Antibody variants against a glutaredoxin domain-containing protein

The target is a glutaredoxin domain-containing protein from Candidatus Omnitrophica bacterium 4484_70.2, or possibly one domain of it.

Target sequence: MTNLKKDIYLKLMEEIILFSGEGCPACDEVKKHLKNPSRIKIVDVTKDEDYARLAFENDILAIPTVAIKTSDGIKKCELKFEGNTVKAKCGNKEIIL

Starting antibody Fv and first reference, with heavy (H:) and light (L:) chains each numbered sequentially: VH: EVQLVESGGGLVKPGGSLRLSCAASGFTFGNYAYSWVRQTPEKRLEWVATIWIGGSITYFPDSVQGRFTISRDNAKNSLYLQMNSLRAEDTAVYYCAREYNSDGGEQGFSWGQGTTVTVSS VL: DIVMTQTPLSLSVTPGQPASISCKSSQSLLKSDGDNRLNWYLQKPGQSPQLLIYLASKRASGVPDRFSGSGSGTDFTLKISRVEAEDVGVYYCLQTYNLLRTFGGGTKVEIK

The two are predicted to dock like this:
Amino acid sequence: MTNLKKDIYLKLMEEIILFSGEGCPACDEVKKHLKNPSRIKIVDVTKDEDYARLAFENDILAIPTVAIKTSDGIKKCELKFEGNTVKAKCGNKEIIL
Amino acid sequence: EVQLVESGGGLVKPGGSLRLSCAASGFTFGNYAYSWVRQTPEKRLEWVATIWIGGSITYFPDSVQGRFTISRDNAKNSLYLQMNSLRAEDTAVYYCAREYNSDGGEQGFSWGQGTTVTVSS
Amino acid sequence: DIVMTQTPLSLSVTPGQPASISCKSSQSLLKSDGDNRLNWYLQKPGQSPQLLIYLASKRASGVPDRFSGSGSGTDFTLKISRVEAEDVGVYYCLQTYNLLRTFGGGTKVEIK
């Protein structure tokens, strides 16, 4: 497997996480507008201490927050509403959620 | 639009206790982590407590560990700092801080106005 | 604990002239995501601190573009390209690399 093919393969293994919780109207608004809900791991950080610790350790200090998890770590994304679409800007690329 | 208003400061003798409150408005209180940061008379800034979004994770520096407790009441949009066994070196202006500066994900404190605690004989 | 050292302790600047403030950390603030966990705050006289720069180089909303942050690892700089009267106050760096957040000692900026 060439380095380019390996890089593409690792990119396809990316996990998109939505950190969320109960009693969060902004979280509910994001969930309502997801185009690809099956691709997104939705996490309740108010109930699951393991995910709460993961979020805290990675500077996720507010909800809703979207992040990409890979073998190299977690990258926090900027969440954007554009009309009826919710996007995540993760570095220099955008993902339609 | 973000407002954080501290109260409960005052003069207290060494060994005494004081409870600070922070009333929040203009945003969804429950969605954020919060900290208390104090400013000494020498104008040094010191972080003194953090409470995370769910409220189950709290964190303190050694200088206040075991003496200070941080708590939140999401129904009242309020953050609290319980300070026990106060010492002269705890004299400071205490700021309530929301962990994000804006809802757009800027990583920094939004600060309240501060409340003054003086620990003196 | 991560020690944050700011220099100078104070500086006096003629309006319209540049200013530069250094912040050095006792260990690297660079995390595996490629961002340095270093913020800059300004406390104007009689006010609470306000965020200027986060992640070493990103300007907070509403902060004029005459403010810029640079540096990586252990050495960081805040620059003001043209100091204005409203820029007076005390500047603080803050590391957020670990949960034991620590501030620099502050740099007082005055107009002369």

Every structure and effect on binding described here comes from computation, not experiment.

1. With N to R at position H:31, Y to D at H:32 and D to N at L:33, is predicted binding tightened or loosened? Result: Greatly loosened. In the reference, CDR-H1 residue H:N31 touches target C24 and I63 and shares a backbone hydrogen bond with I63, while H:Y32 rests on target A62. The variant cannot be placed reliably, perhaps because new charges suit this largely nonpolar patch poorly.

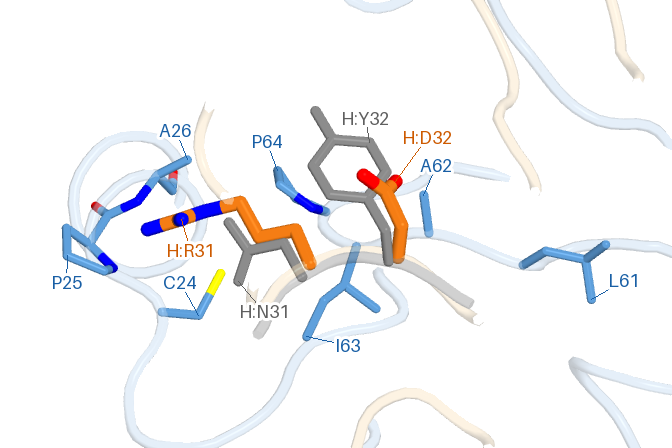
Positions H:31 (N to R) and H:32 (Y to D) near target C24, A62 and I63, with old side chains gray, new ones orange and target residues blue. The close-ups each come from a single predicted structure, whose polar contacts are dashed; a bond that most other predictions lack is treated as absent in the text.

2. Would E to Q at H:99, R to Y at L:37 and L to I at L:99 tighten or loosen the modelled grip? Result: Neither, likely. H:99 still contacts target L61, and L:99 target F56. The CDR-L1 salt bridge from L:R37 to target D59 disappears, as do several H:Y100 contacts. New hydrogen bonds from H:S56 to target E49 and from H:N101 to target L61 and T65 may compensate.

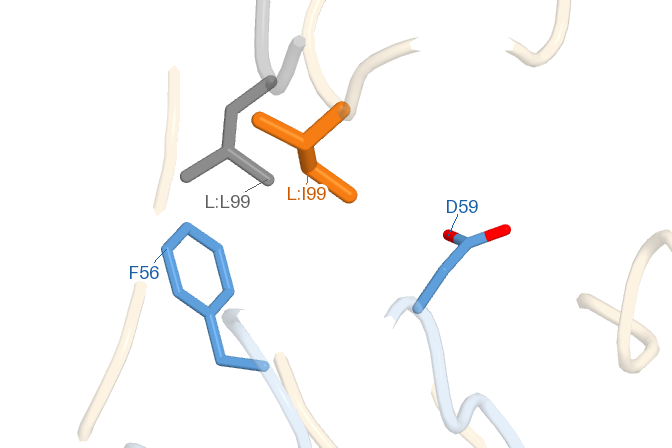
L to I at L:99, with target F56 and D59.

3. Characterise the predicted effect of I to F at H:53, K to R at L:31 and R to Y at L:37. Result: Unfavourable: binding suffers. In CDR-H2, H:F53 keeps the isoleucine's contacts with target L61, A62 and I63 and adds V45. L:R31 takes over the salt bridge to target D59 from L:37. However, H:Y100 loses its contact with target L61 and its hydrogen bonds to D59 and K76, which may outweigh the gains.

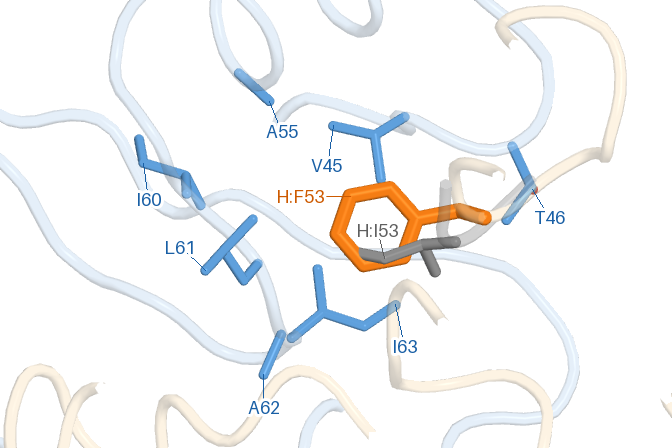
I to F at H:53, with target V45, L61, A62 and I63.

4. With Y to F at H:32, A to V at H:33 and G to E at H:54, is computed binding tightened or loosened? Result: Loosened, by a wide margin. Reference H:A33 lies against target L61, their backbones hydrogen-bonded, and H:G54 only grazes target T46. No dependable binding position emerges. A branched valine could crowd the backbone pairing, though the other substitutions may share the blame.

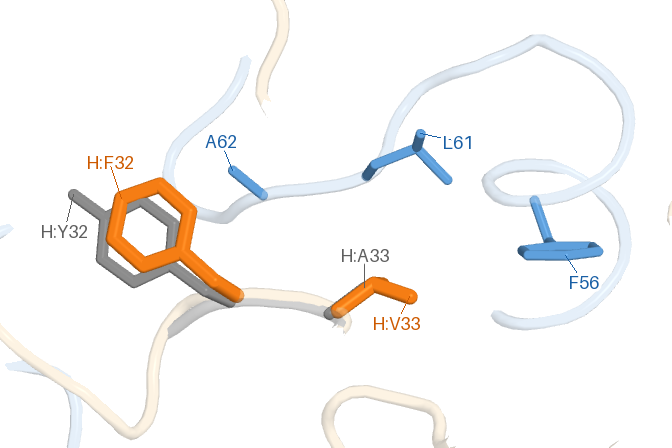
A to V at H:33 and Y to F at H:32, with target F56, L61 and A62.

5. Would A to I at H:33 and I to R at H:53 tighten or loosen the predicted grip? Result: Loosen it considerably. Both original residues touch target L61, and H:I53 also covers A62 and I63. The modelled complex becomes uncertain, so new contacts are unknown. Extra bulk beside the backbone bond and a charge on a hydrophobic surface are both plausible causes.

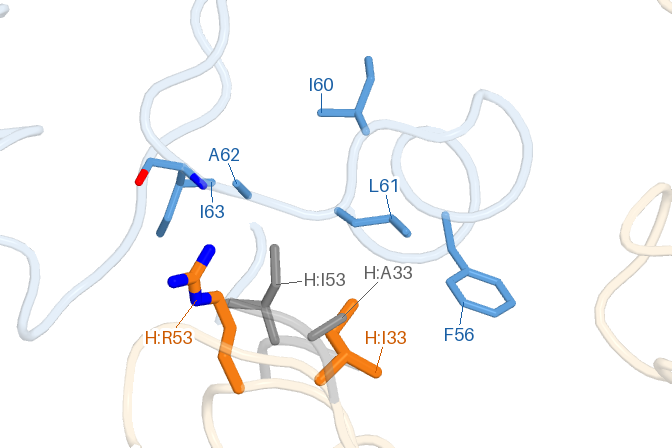
I to R at H:53 and A to I at H:33, with target L61, A62 and I63.

6. Characterise the expected effect of N to F at H:31, E to D at H:99 and Y to W at H:100. Result: Unfavourable: binding weakens. In the reference, CDR-H3 residues H:E99 and H:Y100 both meet target L61, and the tyrosine hydrogen-bonds to target K76 and the D59 backbone. Tryptophan lacks its hydroxyl and phenylalanine enlarges H:31, but without a trustworthy structure the cause stays open.

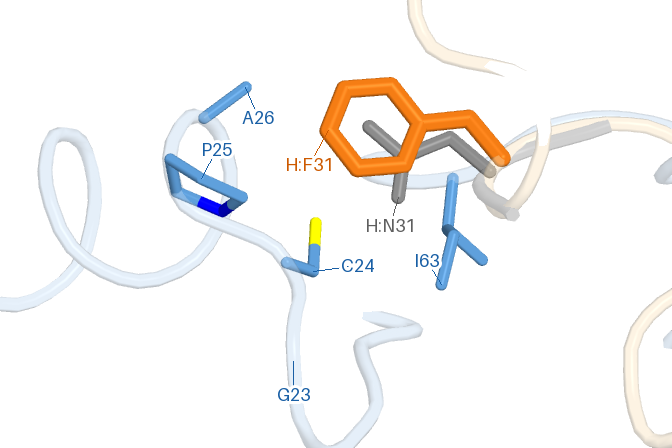
N to F at H:31, with target C24, P25 and I63.

7. With T to Q at H:28, A to G at H:33 and I to L at H:53, is modelled binding tightened or loosened? Result: Loosened, by the look of it. H:T28 originally just brushes target P25, whereas the other two residues sit against target L61. The variant's placement is unreliable. Removing the alanine methyl and shifting the branch at H:53 may spoil a close fit.

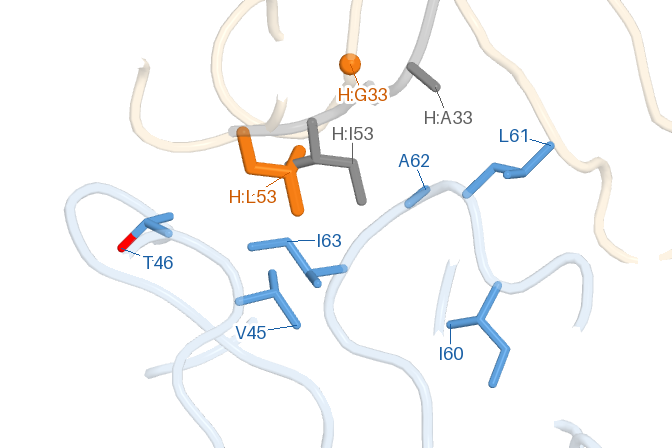
I to L at H:53 and A to G at H:33, with target L61, A62 and I63.

8. Would K to N at L:31 and S to L at L:32 tighten or loosen the computed grip? Result: Loosen it. These CDR-L1 residues start at the fringe, L:K31 near target E57 and D59 and L:S32 near target D72. Neither replacement holds a lasting contact, and H:Q107 no longer leans on target K76. Losing a positive charge near acidic residues may matter.

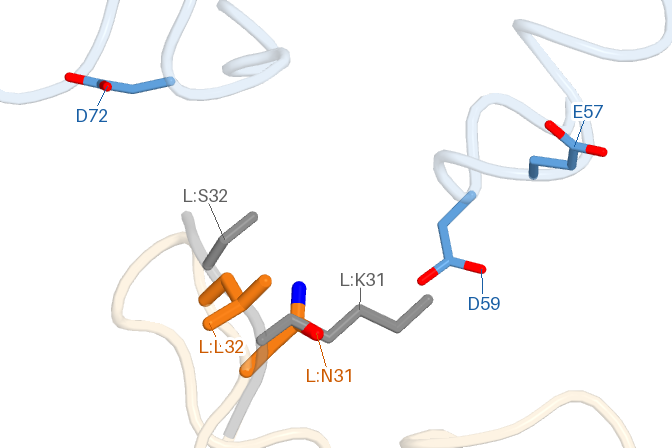
K to N at L:31 and S to L at L:32, with target E57, D59 and D72.

9. Characterise the predicted effect of I to L at H:53, I to V at H:57 and L to I at L:99. Result: Unfavourable: binding declines. H:L53 reaches target V45 and keeps I63 but leaves L61 and A62. The shorter H:V57 only skims target A52, on which isoleucine rests. L:I99 retains target F56, so poorer hydrophobic packing by CDR-H2 seems the likelier cause.

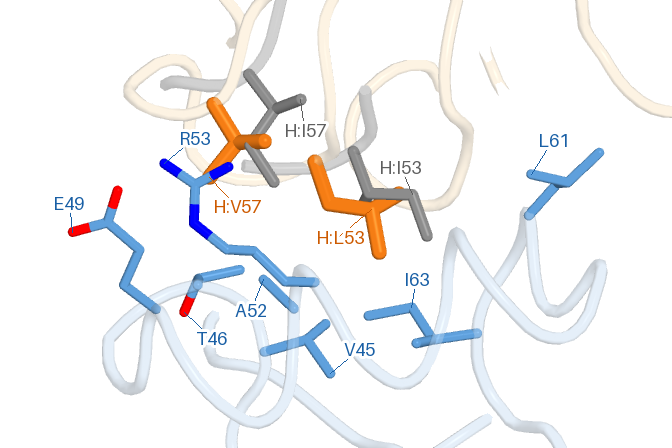
I to L at H:53 and I to V at H:57, with target V45, A52, L61 and I63.

10. With Y to L at H:32, D to E at L:33 and R to D at L:37, is expected binding tightened or loosened? Result: Loosened, it appears. The substitutions remove the ring resting on target A62 and reverse the charge that pairs with target D59. Repulsion from D59 is plausible, but the variant's position is too uncertain to confirm it.

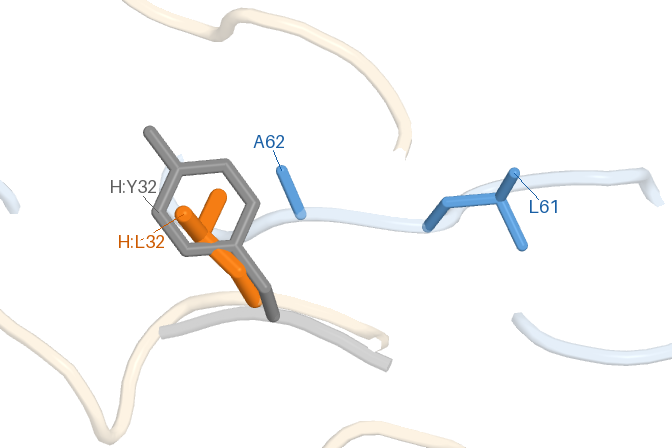
Y to L at H:32, with target L61 and A62.

11. Would N to S at H:31 and G to L at H:54 tighten or loosen the predicted grip? Result: Tighten it, and this variant becomes the reference. H:S31 gives up target C24 but preserves the backbone bond to I63. H:L54 settles against target T46, which glycine hardly reaches. That added packing may outweigh the loss of the H:Y100 bond to target D59 and the H:Q107 packing against target K76.

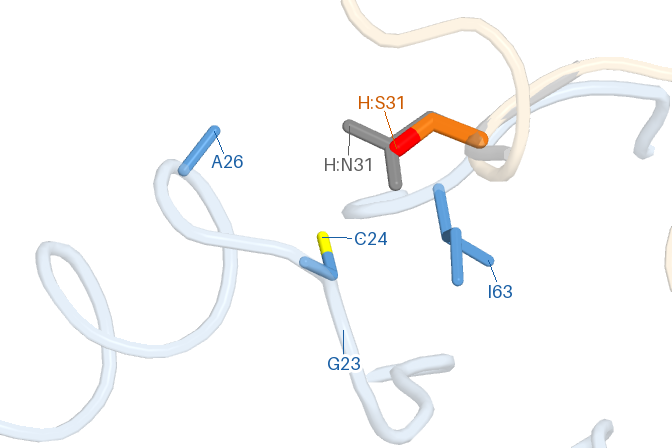
N to S at H:31, with target C24 and I63.

12. Characterise the computed effect of Y to F at H:59, E to Q at H:99 and L to R at L:99. Result: Neutral: binding is essentially unaltered, and the reference stays. H:59 and L:99 still touch target F56, and H:99 target L61. A new salt bridge from L:R101 to target D59 may offset lost contacts between H:Y100 and target A62 and between L:D33 and target K75.

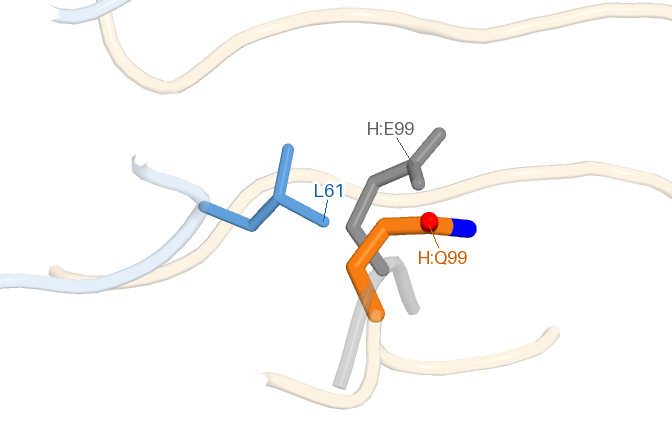
E to Q at H:99, with target L61.

13. With I to V at H:53 and R to V at L:37, is modelled binding tightened or loosened? Result: Sharply loosened. Valine shortens the side chain covering target L61, A62 and I63, and cannot replace the arginine's salt bridge to target D59. No credible complex is obtained. Variant 2 tolerates losing that bridge, which tentatively points to H:53.

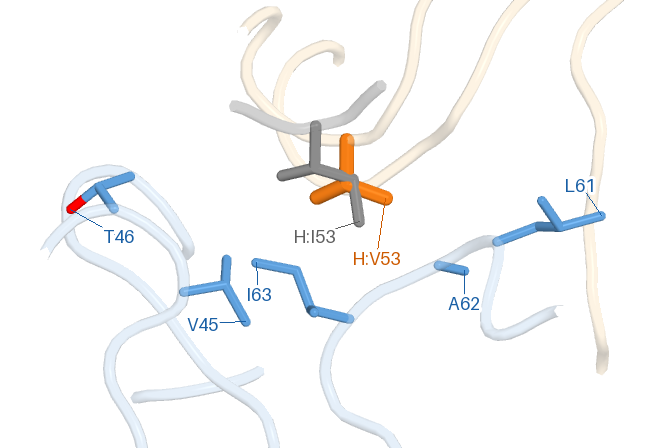
I to V at H:53, with target L61, A62 and I63.

14. Would E to L at H:99, D to N at H:103 and L to K at L:99 tighten or loosen the expected grip? Result: Tighten it, giving a new reference. H:L99 offers target L61 a nonpolar partner, and H:N103 lightly meets target E78. In CDR-L3, L:K99 keeps target F56, hydrogen-bonds to its backbone and forms a salt bridge with D59. Better matching of charge and hydrophobicity probably outweighs losses such as the H:Q107 bond to target K76.

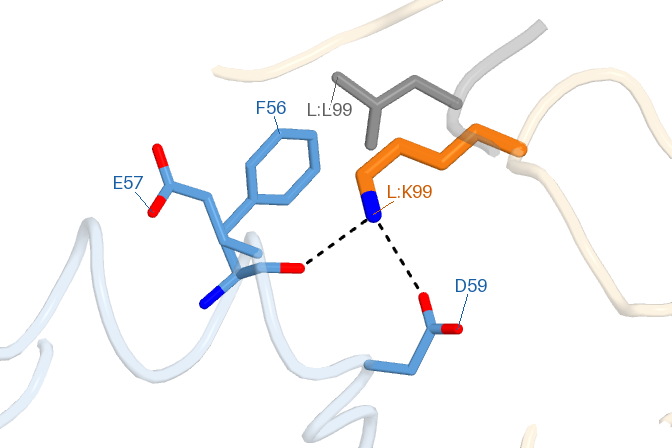
L to K at L:99, with target F56, E57 and D59.

15. Characterise the predicted effect of T to L at H:28 and I to T at H:53. Result: Strongly unfavourable: binding suffers badly. H:L28 keeps target P25 and adds C24. H:T53 hydrogen-bonds to the target V45 backbone but abandons L61, A62 and I63. That polar bond seems a poor exchange for hydrophobic cover, even with extra packing from H:W52 and H:L54.

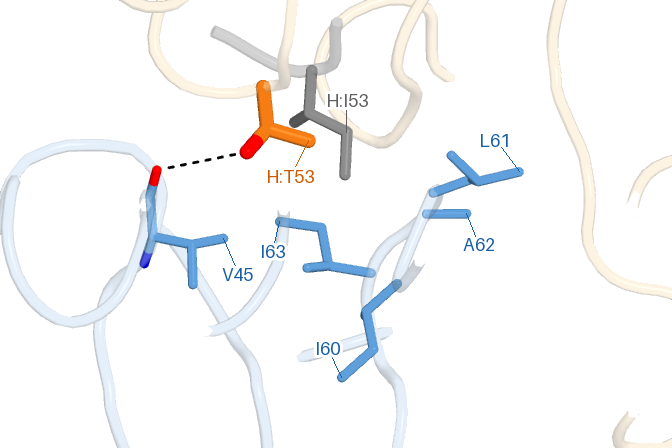
I to T at H:53, with target V45, L61, A62 and I63.

16. With A to I at H:33, Y to S at H:59 and G to V at H:104, is computed binding tightened or loosened? Result: Markedly loosened. H:I33 still touches target L61 but loses the backbone bond, and the H:W52 bond to the target I60 backbone also goes. H:S59 lets go of target F56, and H:V104 makes no lasting contact. Crowding at H:33 and the missing ring at H:59 may both contribute.

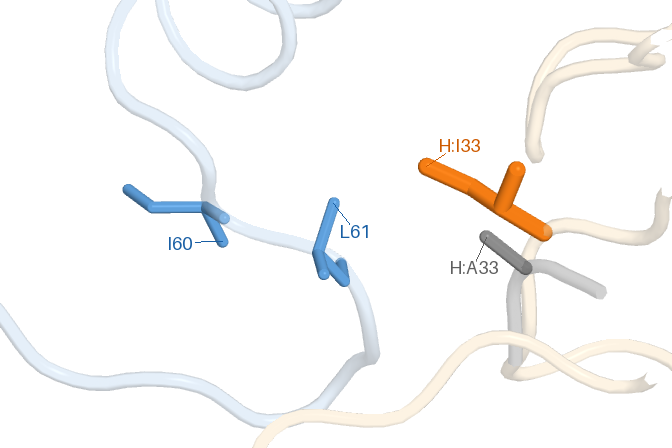
A to I at H:33, with target I60 and L61.

17. Would S to N at H:31, W to F at H:52 and G to E at H:104 tighten or loosen the modelled grip? Result: Tighten it, so the reference takes these substitutions. H:N31 regains target C24. H:F52 keeps target A52, A55 and F56, trading V45 and the I60 hydrogen bond for L61. H:I53 shifts from target L61 to V45, and H:L54 gains target E49 and A52. The smaller ring may let CDR-H2 seat better, while H:E104 has no stable partner.

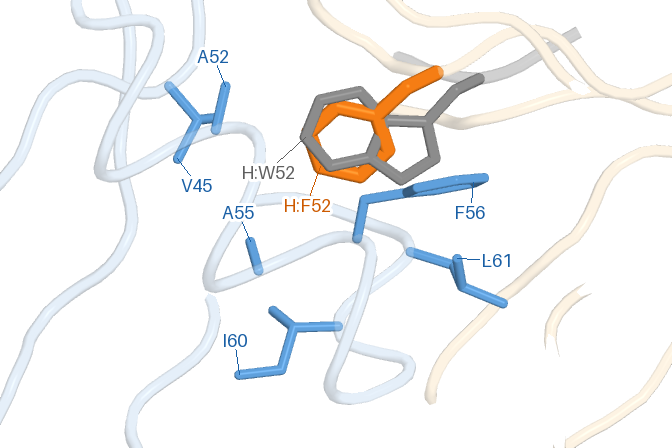
W to F at H:52, with target A52, A55, F56 and L61.

18. Characterise the expected effect of N to K at H:101, D to E at L:33 and T to R at L:96. Result: Unfavourable: binding weakens, and the reference stands. L:R96 gains a salt bridge to target D59. H:K101 loses the asparagine's light contacts with target D59 to A62, T65 and K76, and L:E33 drifts from target K75. These small changes do not clearly explain the decline.

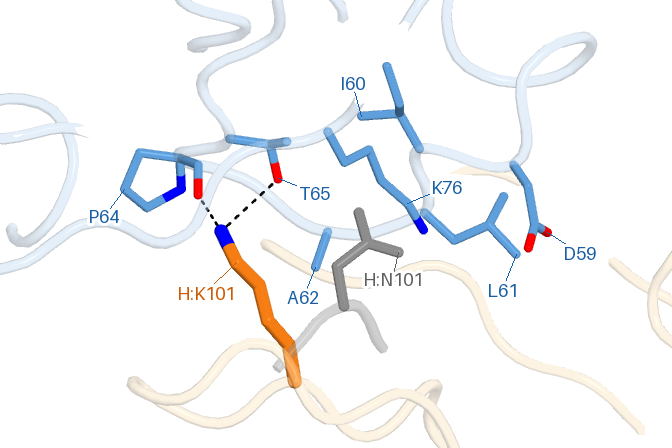
N to K at H:101, with target L61, T65 and K76.

The best design is variant 17, predicted to bind far better than the start and with a confidently modelled interface. It carries H:F52, H:L54, H:L99, H:N103, H:E104 and L:K99, with H:31 back to asparagine.

Final sequence: VH: EVQLVESGGGLVKPGGSLRLSCAASGFTFGNYAYSWVRQTPEKRLEWVATIFILGSITYFPDSVQGRFTISRDNAKNSLYLQMNSLRAEDTAVYYCARLYNSNEGEQGFSWGQGTTVTVSS VL: DIVMTQTPLSLSVTPGQPASISCKSSQSLLKSDGDNRLNWYLQKPGQSPQLLIYLASKRASGVPDRFSGSGSGTDFTLKISRVEAEDVGVYYCLQTYNKLRTFGGGTKVEIK

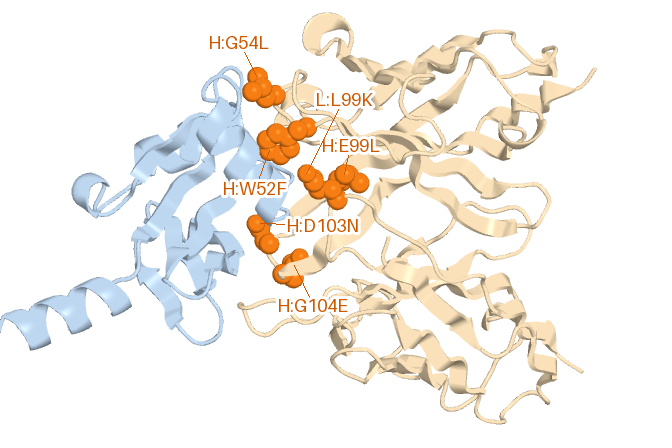
The whole final complex, with the target pale blue, the binder pale orange and side chains that differ from the start as orange spheres.

Because every variant combines substitutions, preferences at single positions are inferences. The predictions favour a binder whose backbone pairs with target I63 and L61 through H:31 and H:33, with asparagine or serine at the first and alanine at the second. Between them, H:Y32 rests on target A62. Nonpolar side chains carry most of the remaining interface: H:F52 against target A52, A55, F56 and L61; H:I53 against V45, A62 and I63; H:L54 against T46, E49 and A52; H:I57 against A52, R53 and F56; and H:L99 against L61.

The predictions also favour positive light-chain residues near the target's acidic edge. In the final model, L:K99 lies against target F56 and E57 while L:R101 pairs with D59, although a new bridge to D59 does not guarantee a gain. They disfavour replacing H:Y32, H:A33 or H:I53, since every variant that does so fares worse, even with conservative substitutions. More tentatively, they argue against bulk at H:31, shorter side chains at H:57 or H:59, and a negative charge facing target D59.